The target is a type II toxin-antitoxin system PemK/MazF family toxin from Paenibacillaceae.

Target sequence: MRFGIMYSQGDILLIPFPYSDMSTTKQRPVLVLSNTTYNRSQSDLVVAAITSNLINKTYSIQITTDDLDEGQLRATSAVRADKIYTFSNQIVIKKFGHLKTPFFSEVKQQLMHLLNE

Starting binder sequence: SFFAVLKRLWREHLGGMPSSASEGEPARALQRFFEAAKRVARERGLSDEEFREELLALYEYLQ

Folding the sequences together gives this model.
Amino acid sequence: MRFGIMYSQGDILLIPFPYSDMSTTKQRPVLVLSNTTYNRSQSDLVVAAITSNLINKTYSIQITTDDLDEGQLRATSAVRADKIYTFSNQIVIKKFGHLKTPFFSEVKQQLMHLLNE
Amino acid sequence: SFFAVLKRLWREHLGGMPSSASEGEPARALQRFFEAAKRVARERGLSDEEFREELLALYEYLQ
């Protein structure tokens, strides 16, 4: 089923997410991990969390605006390859950016490190 | 109204999340909120487009 909006692997999206330490913001960036074939055929997306909290983030990739081919980050952030979720397309607020291919490949490598013995 | 239901469901599932909560807790709460909201939307006959419009309005309201 199509919802009129199509997301691609590597897209950075904003989703509603509570931040009680940020008085005005209930939105969080996430990185689309699921491939385009999955995204076209399913009503949900598989994503990794993105956080500005860089302390002790094993299985994380630091990213800055220079690592995006679309969009901007307000601060150095980390893609958490160990924080993976499935969400409905319908909760997505908007596309925020897109991660350059070499940096997306690093995210995949961190996920593989998490999965390997 | 359906918007009033959305506001109530958001507060019930996501209201008061502490900043120290792990990413897992907010993610699960969001999933439960969406499941509940979608169920009511279906019961009321909202189309997918109508439901999305209401959700976007909710997100703007929550800013």

All structures here are computed, and every effect on binding is a prediction drawn from them rather than a measurement.

## Mutant 1: R52W

Problem: The binder's Arg52, in helix 3, hydrogen-bonds to the backbone of target Gln90 and Val92. Would R52W be a step backward from the starting design, our first incumbent?

Solution: No, the prediction is more like standing still, and the incumbent stays. The binder docks differently, with tryptophan against target Ile15, Phe17, Arg28 and Val30 and hydrogen-bonded to the Ile50 backbone. The tie therefore says little about tryptophan at the original site.

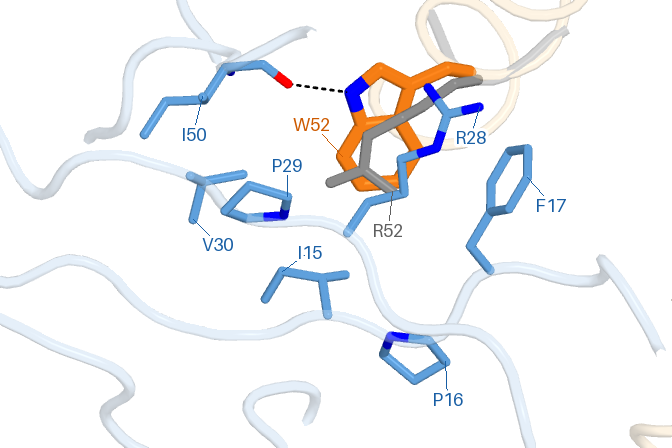
R52W near target Ile15, Phe17 and Arg28, with the old binder laid onto the new pose, the old side chain gray, the new one orange and target residues blue. In every panel, a dashed line is a polar contact in that particular model; the description keeps to bonds found in a majority of the models.

## Mutant 2: Q31M and R52V

Problem: The binder's Gln31, in helix 2, hydrogen-bonds to the target's Thr86 backbone and touches Phe87, while Arg52 bonds to the Gln90 and Val92 backbone. Would you expect Q31M with R52V to help engagement?

Solution: No, the pair is predicted to hinder it greatly. No reliable docking emerges. Neither new side chain can donate those hydrogen bonds, a plausible but shared cause.

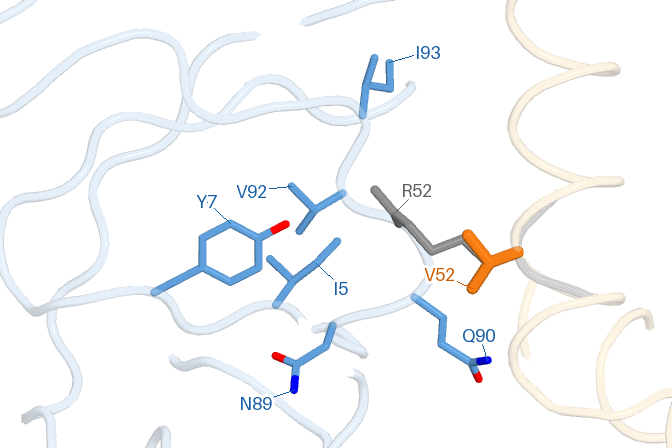
R52V, overlaid on the earlier pose, near target Gln90 and Val92.

## Mutant 3: E23D

Problem: The binder's Glu23, in helix 2, forms salt bridges with target Arg28 and Arg80. Does E23D make the binder stickier?

Solution: No, it is modelled as about equally sticky and is not adopted. The shorter aspartate loses the bridges and touches target Lys83 instead, suggesting that they contribute little overall.

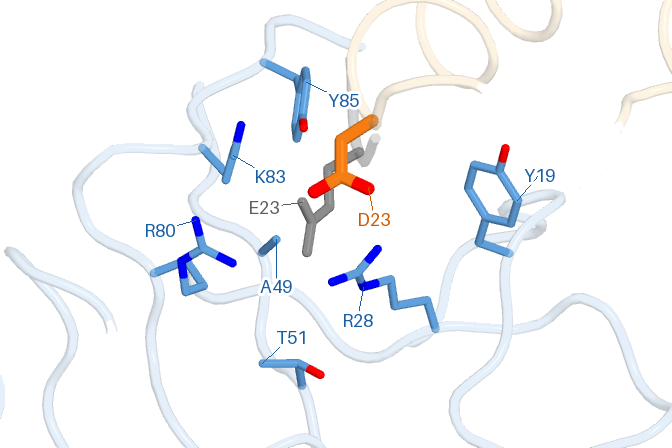
E23D near target Arg28, Arg80 and Lys83.

## Mutant 4: G24S and L55V

Problem: The binder's Gly24 (helix 2) grazes target Tyr85, and Leu55 (helix 3) grazes Gln90. Would G24S with L55V be worth keeping?

Solution: No, predicted binding declines. The binder's placement becomes uncertain, which such faint contacts do not explain. Valine's poorer fit in helices may contribute.

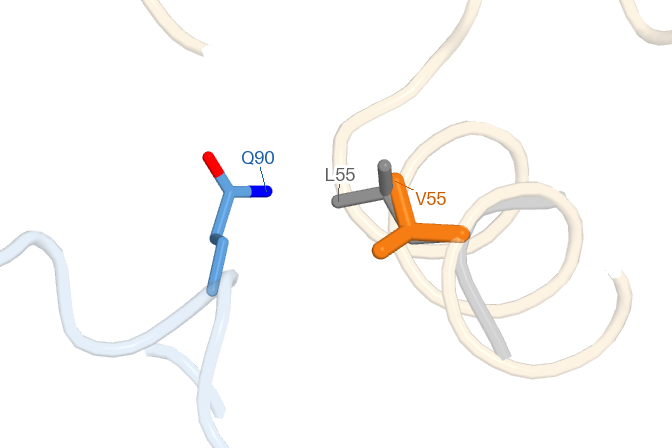
L55V, overlaid on the earlier pose, near target Gln90.

## Mutant 5: P18L and Q31H

Problem: The binder's loop residue Pro18 has no lasting target contact, while Gln31 engages target Thr86 and Phe87. Could you say whether P18L with Q31H is favourable?

Solution: It is predicted to be unfavourable. No dependable pose is found. Histidine may not reproduce glutamine's hydrogen bond, or the loop may loosen without proline.

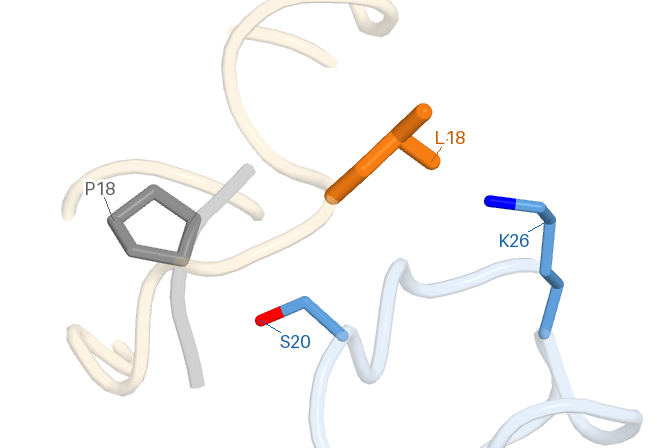
P18L, overlaid on the earlier pose, near target Ser20 and Lys26.

## Mutant 6: P26Q

Problem: The binder's Pro26, in helix 2, rests against target Phe17 and Pro18. Does P26Q bring stronger binding than the incumbent's?

Solution: Yes, stronger binding is predicted, and this mutant becomes the incumbent. Glutamine keeps those contacts and hydrogen-bonds to the target's Tyr19 backbone, although binder Met17 leaves target Pro18. Either the new bond or the removal of proline's backbone constraint could be responsible.

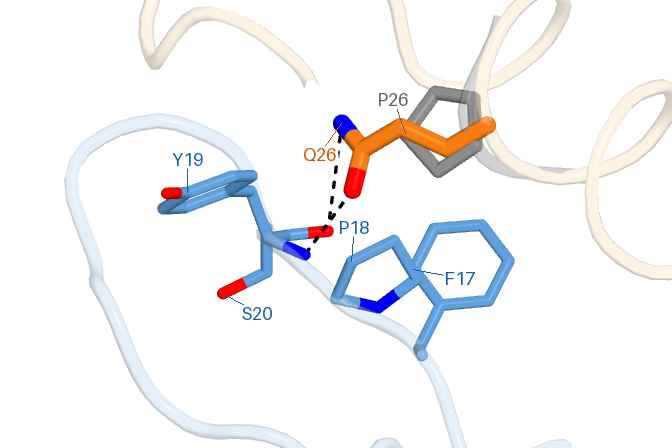
P26Q beside target Phe17, Pro18 and Tyr19.

## Mutant 7: Q26A

Problem: The binder's Gln26 now touches target Phe17 and Pro18 and bonds to the Tyr19 backbone. Would Q26A be a step backward?

Solution: No, predicted binding holds steady, and Gln26 stays. Alanine keeps the packing without the hydrogen bond, so the earlier gain probably owes more to removing proline.

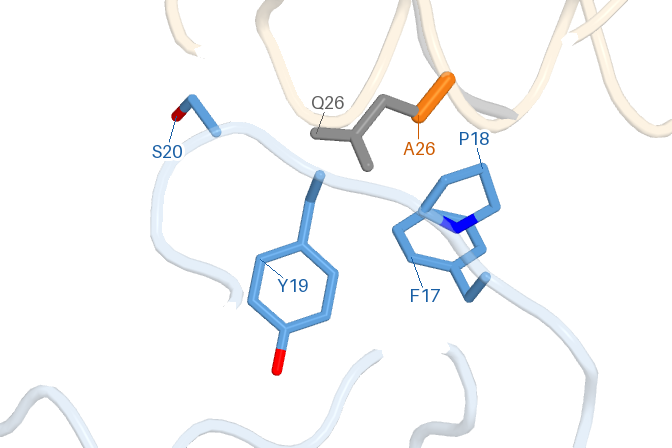
Q26A beside target Phe17, Pro18 and Tyr19.

## Mutant 8: Q31W and K38L

Problem: In binder helix 2, Gln31 engages target Thr86 and Phe87, and Lys38 hydrogen-bonds to Gln90. Would you expect Q31W with K38L to help engagement?

Solution: No, it should hinder engagement severely, by prediction. The model settles on no trustworthy arrangement. Leucine cannot replace lysine's bond and tryptophan may be too bulky, but their effects are inseparable here.

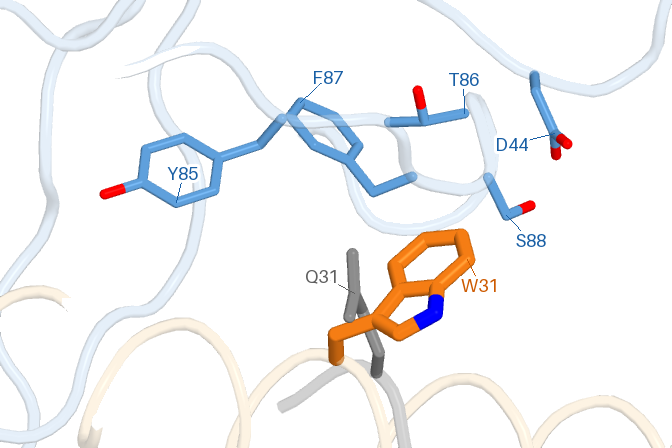
Q31W near target Thr86 and Phe87.

## Mutant 9: L62Q

Problem: The binder's Leu62, ending helix 3, only brushes target Lys26. Does L62Q make the binder stickier?

Solution: No, computed stickiness is about equal, so the incumbent stands. Glutamine remains just as peripheral, which probably explains the tolerance. Elsewhere, binder Ser19 meets target Tyr19 without evident benefit.

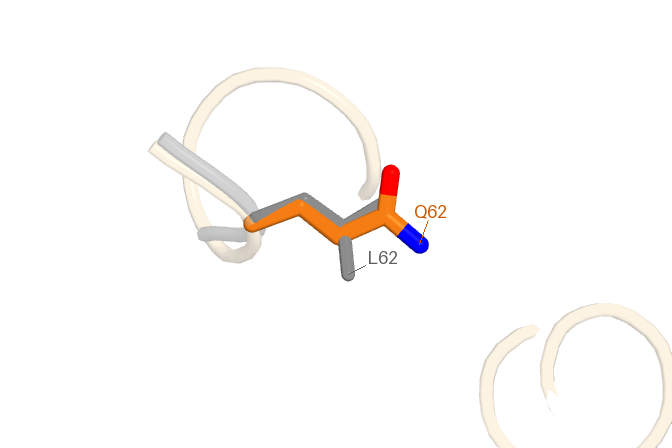
L62Q, with no target residue close enough to draw.

## Mutant 10: S19P and Y59F

Problem: The binder's loop residue Ser19 makes no consistent contact, while Tyr59, in helix 3, lies against target Pro16 and Ile93. Would S19P with Y59F be worth keeping?

Solution: Yes, predicted binding improves, and both enter the incumbent. Pro19 meets target Tyr19, Phe59 adds Ile91 to its partners, and binder Leu55 settles against Gln90. Proline may steady the loop, and shedding a hydroxyl may suit the nonpolar patch, but neither is tested alone.

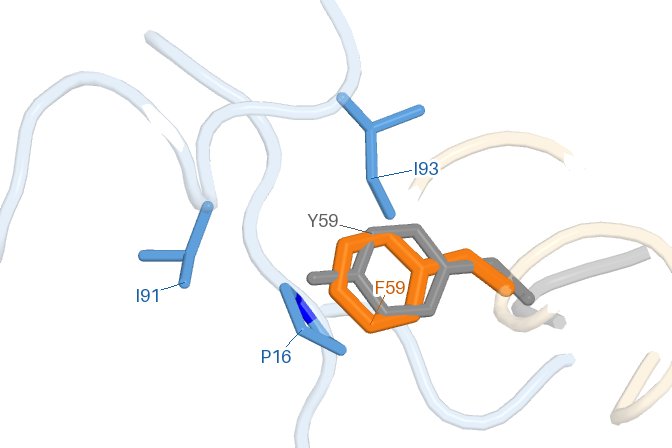
Y59F against target Pro16, Ile91 and Ile93.

## Mutant 11: A27G and L56D

Problem: The binder's Ala27 (helix 2) nestles against target Tyr85 and Phe87, and Leu56 (helix 3) skims Val92 and Ile93. Is A27G with L56D a favourable change?

Solution: No, it is predicted to be highly unfavourable. No convincing complex forms. Glycine removes a packing methyl and tends to destabilize helices, while aspartate puts charge near nonpolar residues; either could be costly.

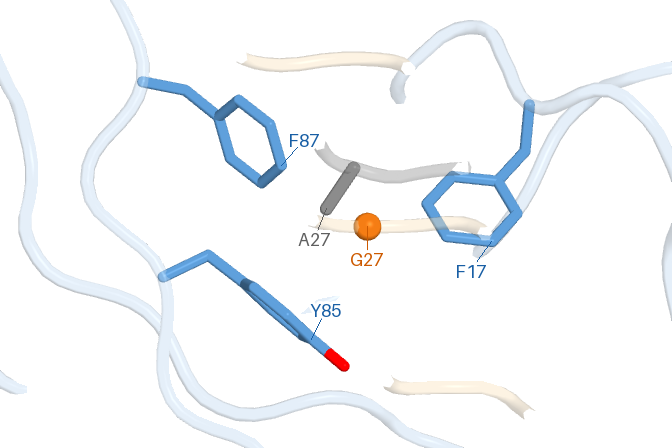
A27G near target Tyr85 and Phe87.

## Mutant 12: Q31L

Problem: The binder's Gln31 touches target Phe87 and bonds to the Thr86 backbone. Does Q31L bring stronger binding than the incumbent's?

Solution: No, predicted binding weakens. Leucine keeps the Phe87 contact but loses the hydrogen bond. This lone substitution suggests that the bond matters, consistent with the earlier mutants that replace Gln31.

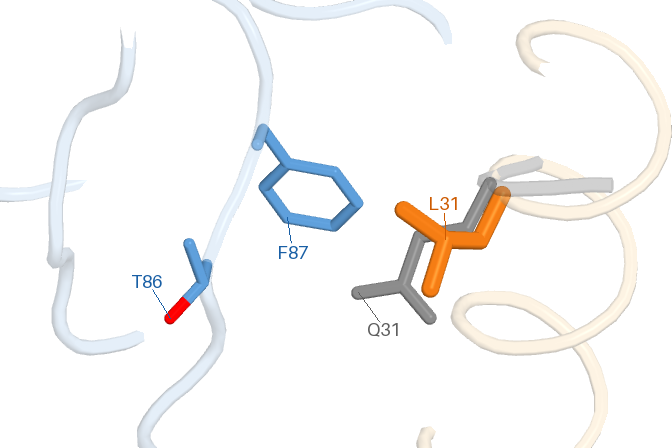
Q31L beside target Thr86 and Phe87.

## Mutant 13: L56V and F59L

Problem: In binder helix 3, Leu56 skims target Val92 and Ile93, while Phe59 covers Pro16, Ile91 and Ile93. Would L56V with F59L be a step backward?

Solution: Yes, predicted binding worsens sharply. Val56 grazes only Ile93, Leu59 loses Ile91, and binder Asp48, Phe51 and Arg52 all release target Gln90. Binder Met17 and Leu55 gain contacts with target Tyr19 and Pro16 respectively, apparently too little to offset a shifted helix 3.

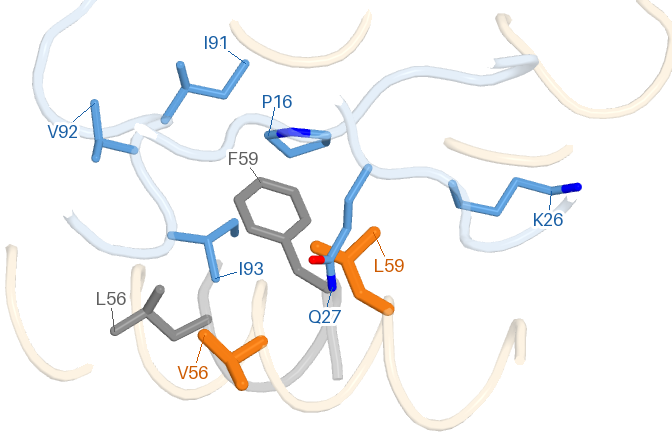
F59L and L56V near target Pro16, Ile91, Val92 and Ile93.

## Mutant 14: M17L and F34M

Problem: The binder's loop residue Met17 hydrogen-bonds through its backbone to target Tyr19, and Phe34, in helix 2, contacts Ser88, Gln90 and Ile91. Would you expect M17L with F34M to help engagement?

Solution: Yes, the pair is predicted to help and joins the incumbent. Leu17 retains the backbone bond, while Met34 keeps Gln90 and Ile91 but loses Ser88. Flexible methionine may fit more comfortably, though the contacts neither explain the gain nor assign it.

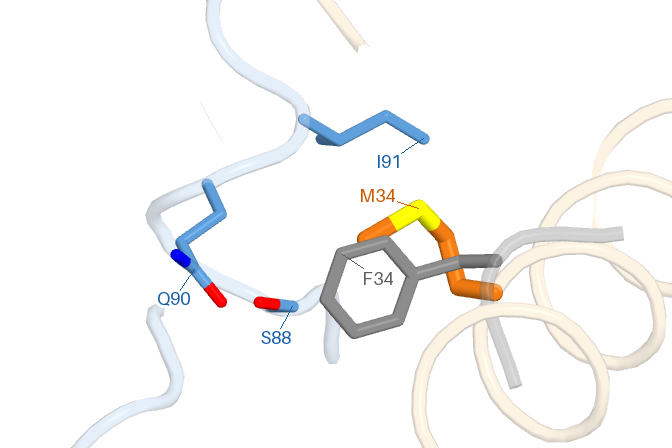
F34M near target Ser88, Gln90 and Ile91.

## Mutant 15: E23M and F59V

Problem: The binder's Glu23 now touches target Phe17 and forms a salt bridge with Arg28, while Phe59 covers Pro16, Ile91 and Ile93. Do E23M and F59V make the binder stickier?

Solution: No, it is about equally sticky in the model, and neither is kept. Met23 trades the bridge for packing against target Ala49, Lys83 and Tyr85, retaining Phe17. Val59 loses Ile91, and binder Leu30 loses Pro16. A gain may cancel a loss, or both substitutions may be neutral.

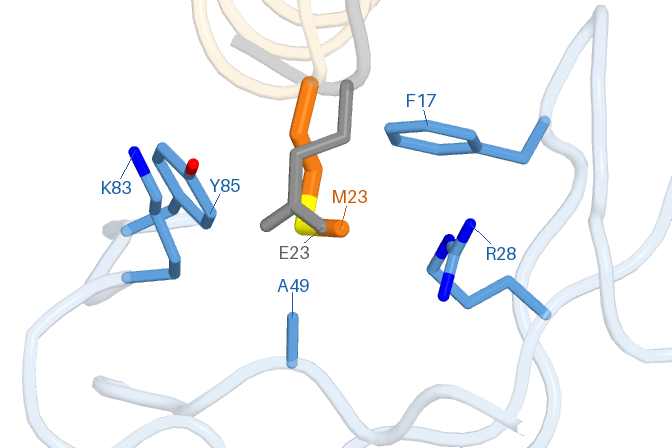
E23M among target Phe17, Arg28, Ala49, Lys83 and Tyr85.

## Mutant 16: A27E and F59L

Problem: The binder's Ala27 sits against target Tyr85 and Phe87, and Phe59 against Pro16, Ile91 and Ile93. Would A27E with F59L be worth keeping?

Solution: No, predicted binding falls steeply. Glu27 and binder Leu30 lose Phe87, Leu59 loses Ile91, and binder Arg52 and Leu55 let go of Gln90. A charged side chain probably suits the aromatic patch poorly, though Leu59 may share the blame.

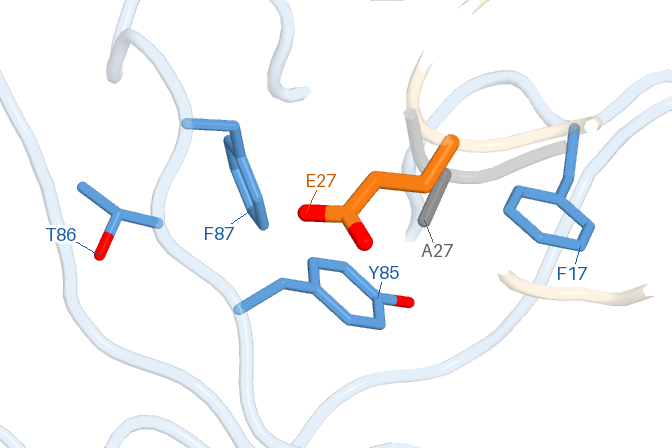
A27E near target Tyr85 and Phe87.

## Mutant 17: L17Y

Problem: The backbone of binder Leu17 hydrogen-bonds to target Tyr19. Would you call L17Y favourable?

Solution: No, the prediction is unfavourable. The bond disappears, leaving only a glancing contact. Since methionine and leucine both support it, the bulkier ring may displace the loop.

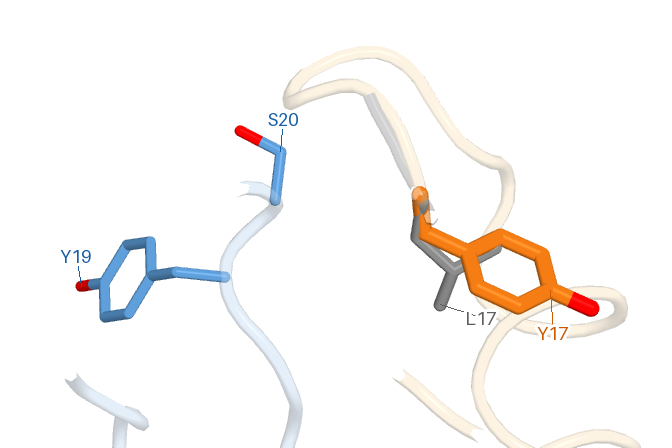
L17Y near target Tyr19 and Ser20.

## Mutant 18: A27V and Q31L

Problem: The binder's Ala27 touches target Tyr85 and Phe87, and Gln31 engages Thr86 and Phe87. Does A27V with Q31L bring stronger binding than the incumbent's?

Solution: No, predicted binding weakens greatly. Val27 adds target Phe17, but Leu31 again lacks the Thr86 bond, and binder Met34 loses Gln90. The drop exceeds that of Q31L alone, hinting that valine crowds the site, although the incumbent has changed in between.

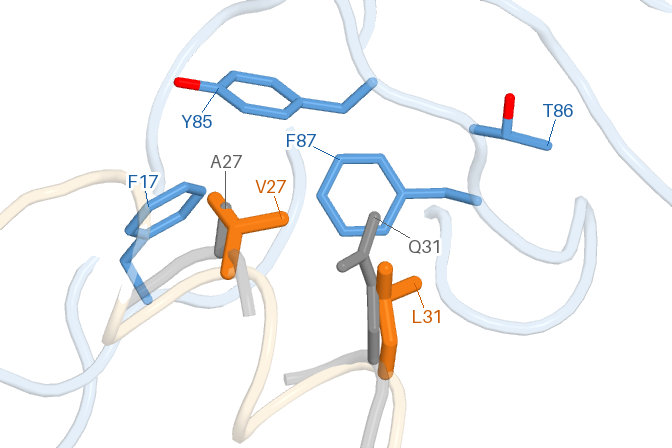
A27V and Q31L near target Phe17, Tyr85, Thr86 and Phe87.

## The overall best

Mutant 14 is the best design, carrying M17L, S19P, P26Q, F34M and Y59F. It is predicted to bind far better than the start, with a confidently modelled interface.

Final binder sequence: SFFAVLKRLWREHLGGLPPSASEGEQARALQRFMEAAKRVARERGLSDEEFREELLALFEYLQ

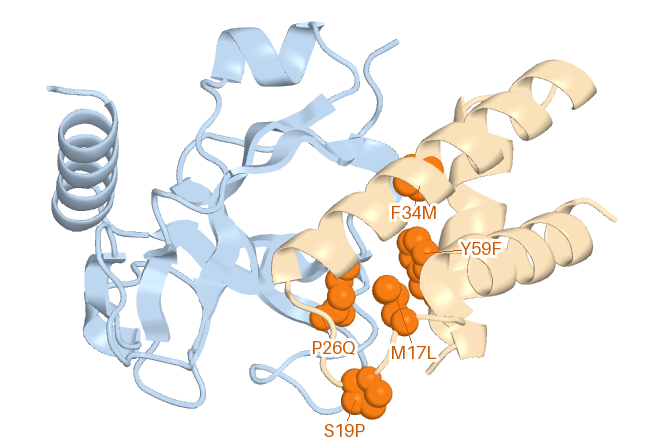
The final complex, with the target pale blue, the binder pale orange and side chains that differ from the start as orange spheres.

## What the target wants

The predictions favor nonpolar packing bordered by hydrogen bonds to the target's backbone. Binder Trp10, Leu14, Leu30, Met34 and Phe59 together cover target Pro16, Phe17, Pro18, Phe87, Ile91 and Ile93, though the first three are never varied. Binder Gln31 is the best-supported polar anchor, bonding to target Thr86. Binder Asp48, Phe51, Arg52 and Leu55 gather around target Gln90, whose contacts thin out in several much poorer mutants.

On the binder, the predictions also favor small Ala27 against the target's Tyr85 and Phe87, glutamine or alanine over proline at 26, and Leu17 and Pro19 beside target Tyr19. Positions 23 and 62 appear tolerant. They argue against replacing Gln31 or putting tyrosine at 17. Glycine, valine or glutamate at 27 and leucine at 59 also look best avoided, although each is seen only alongside another substitution.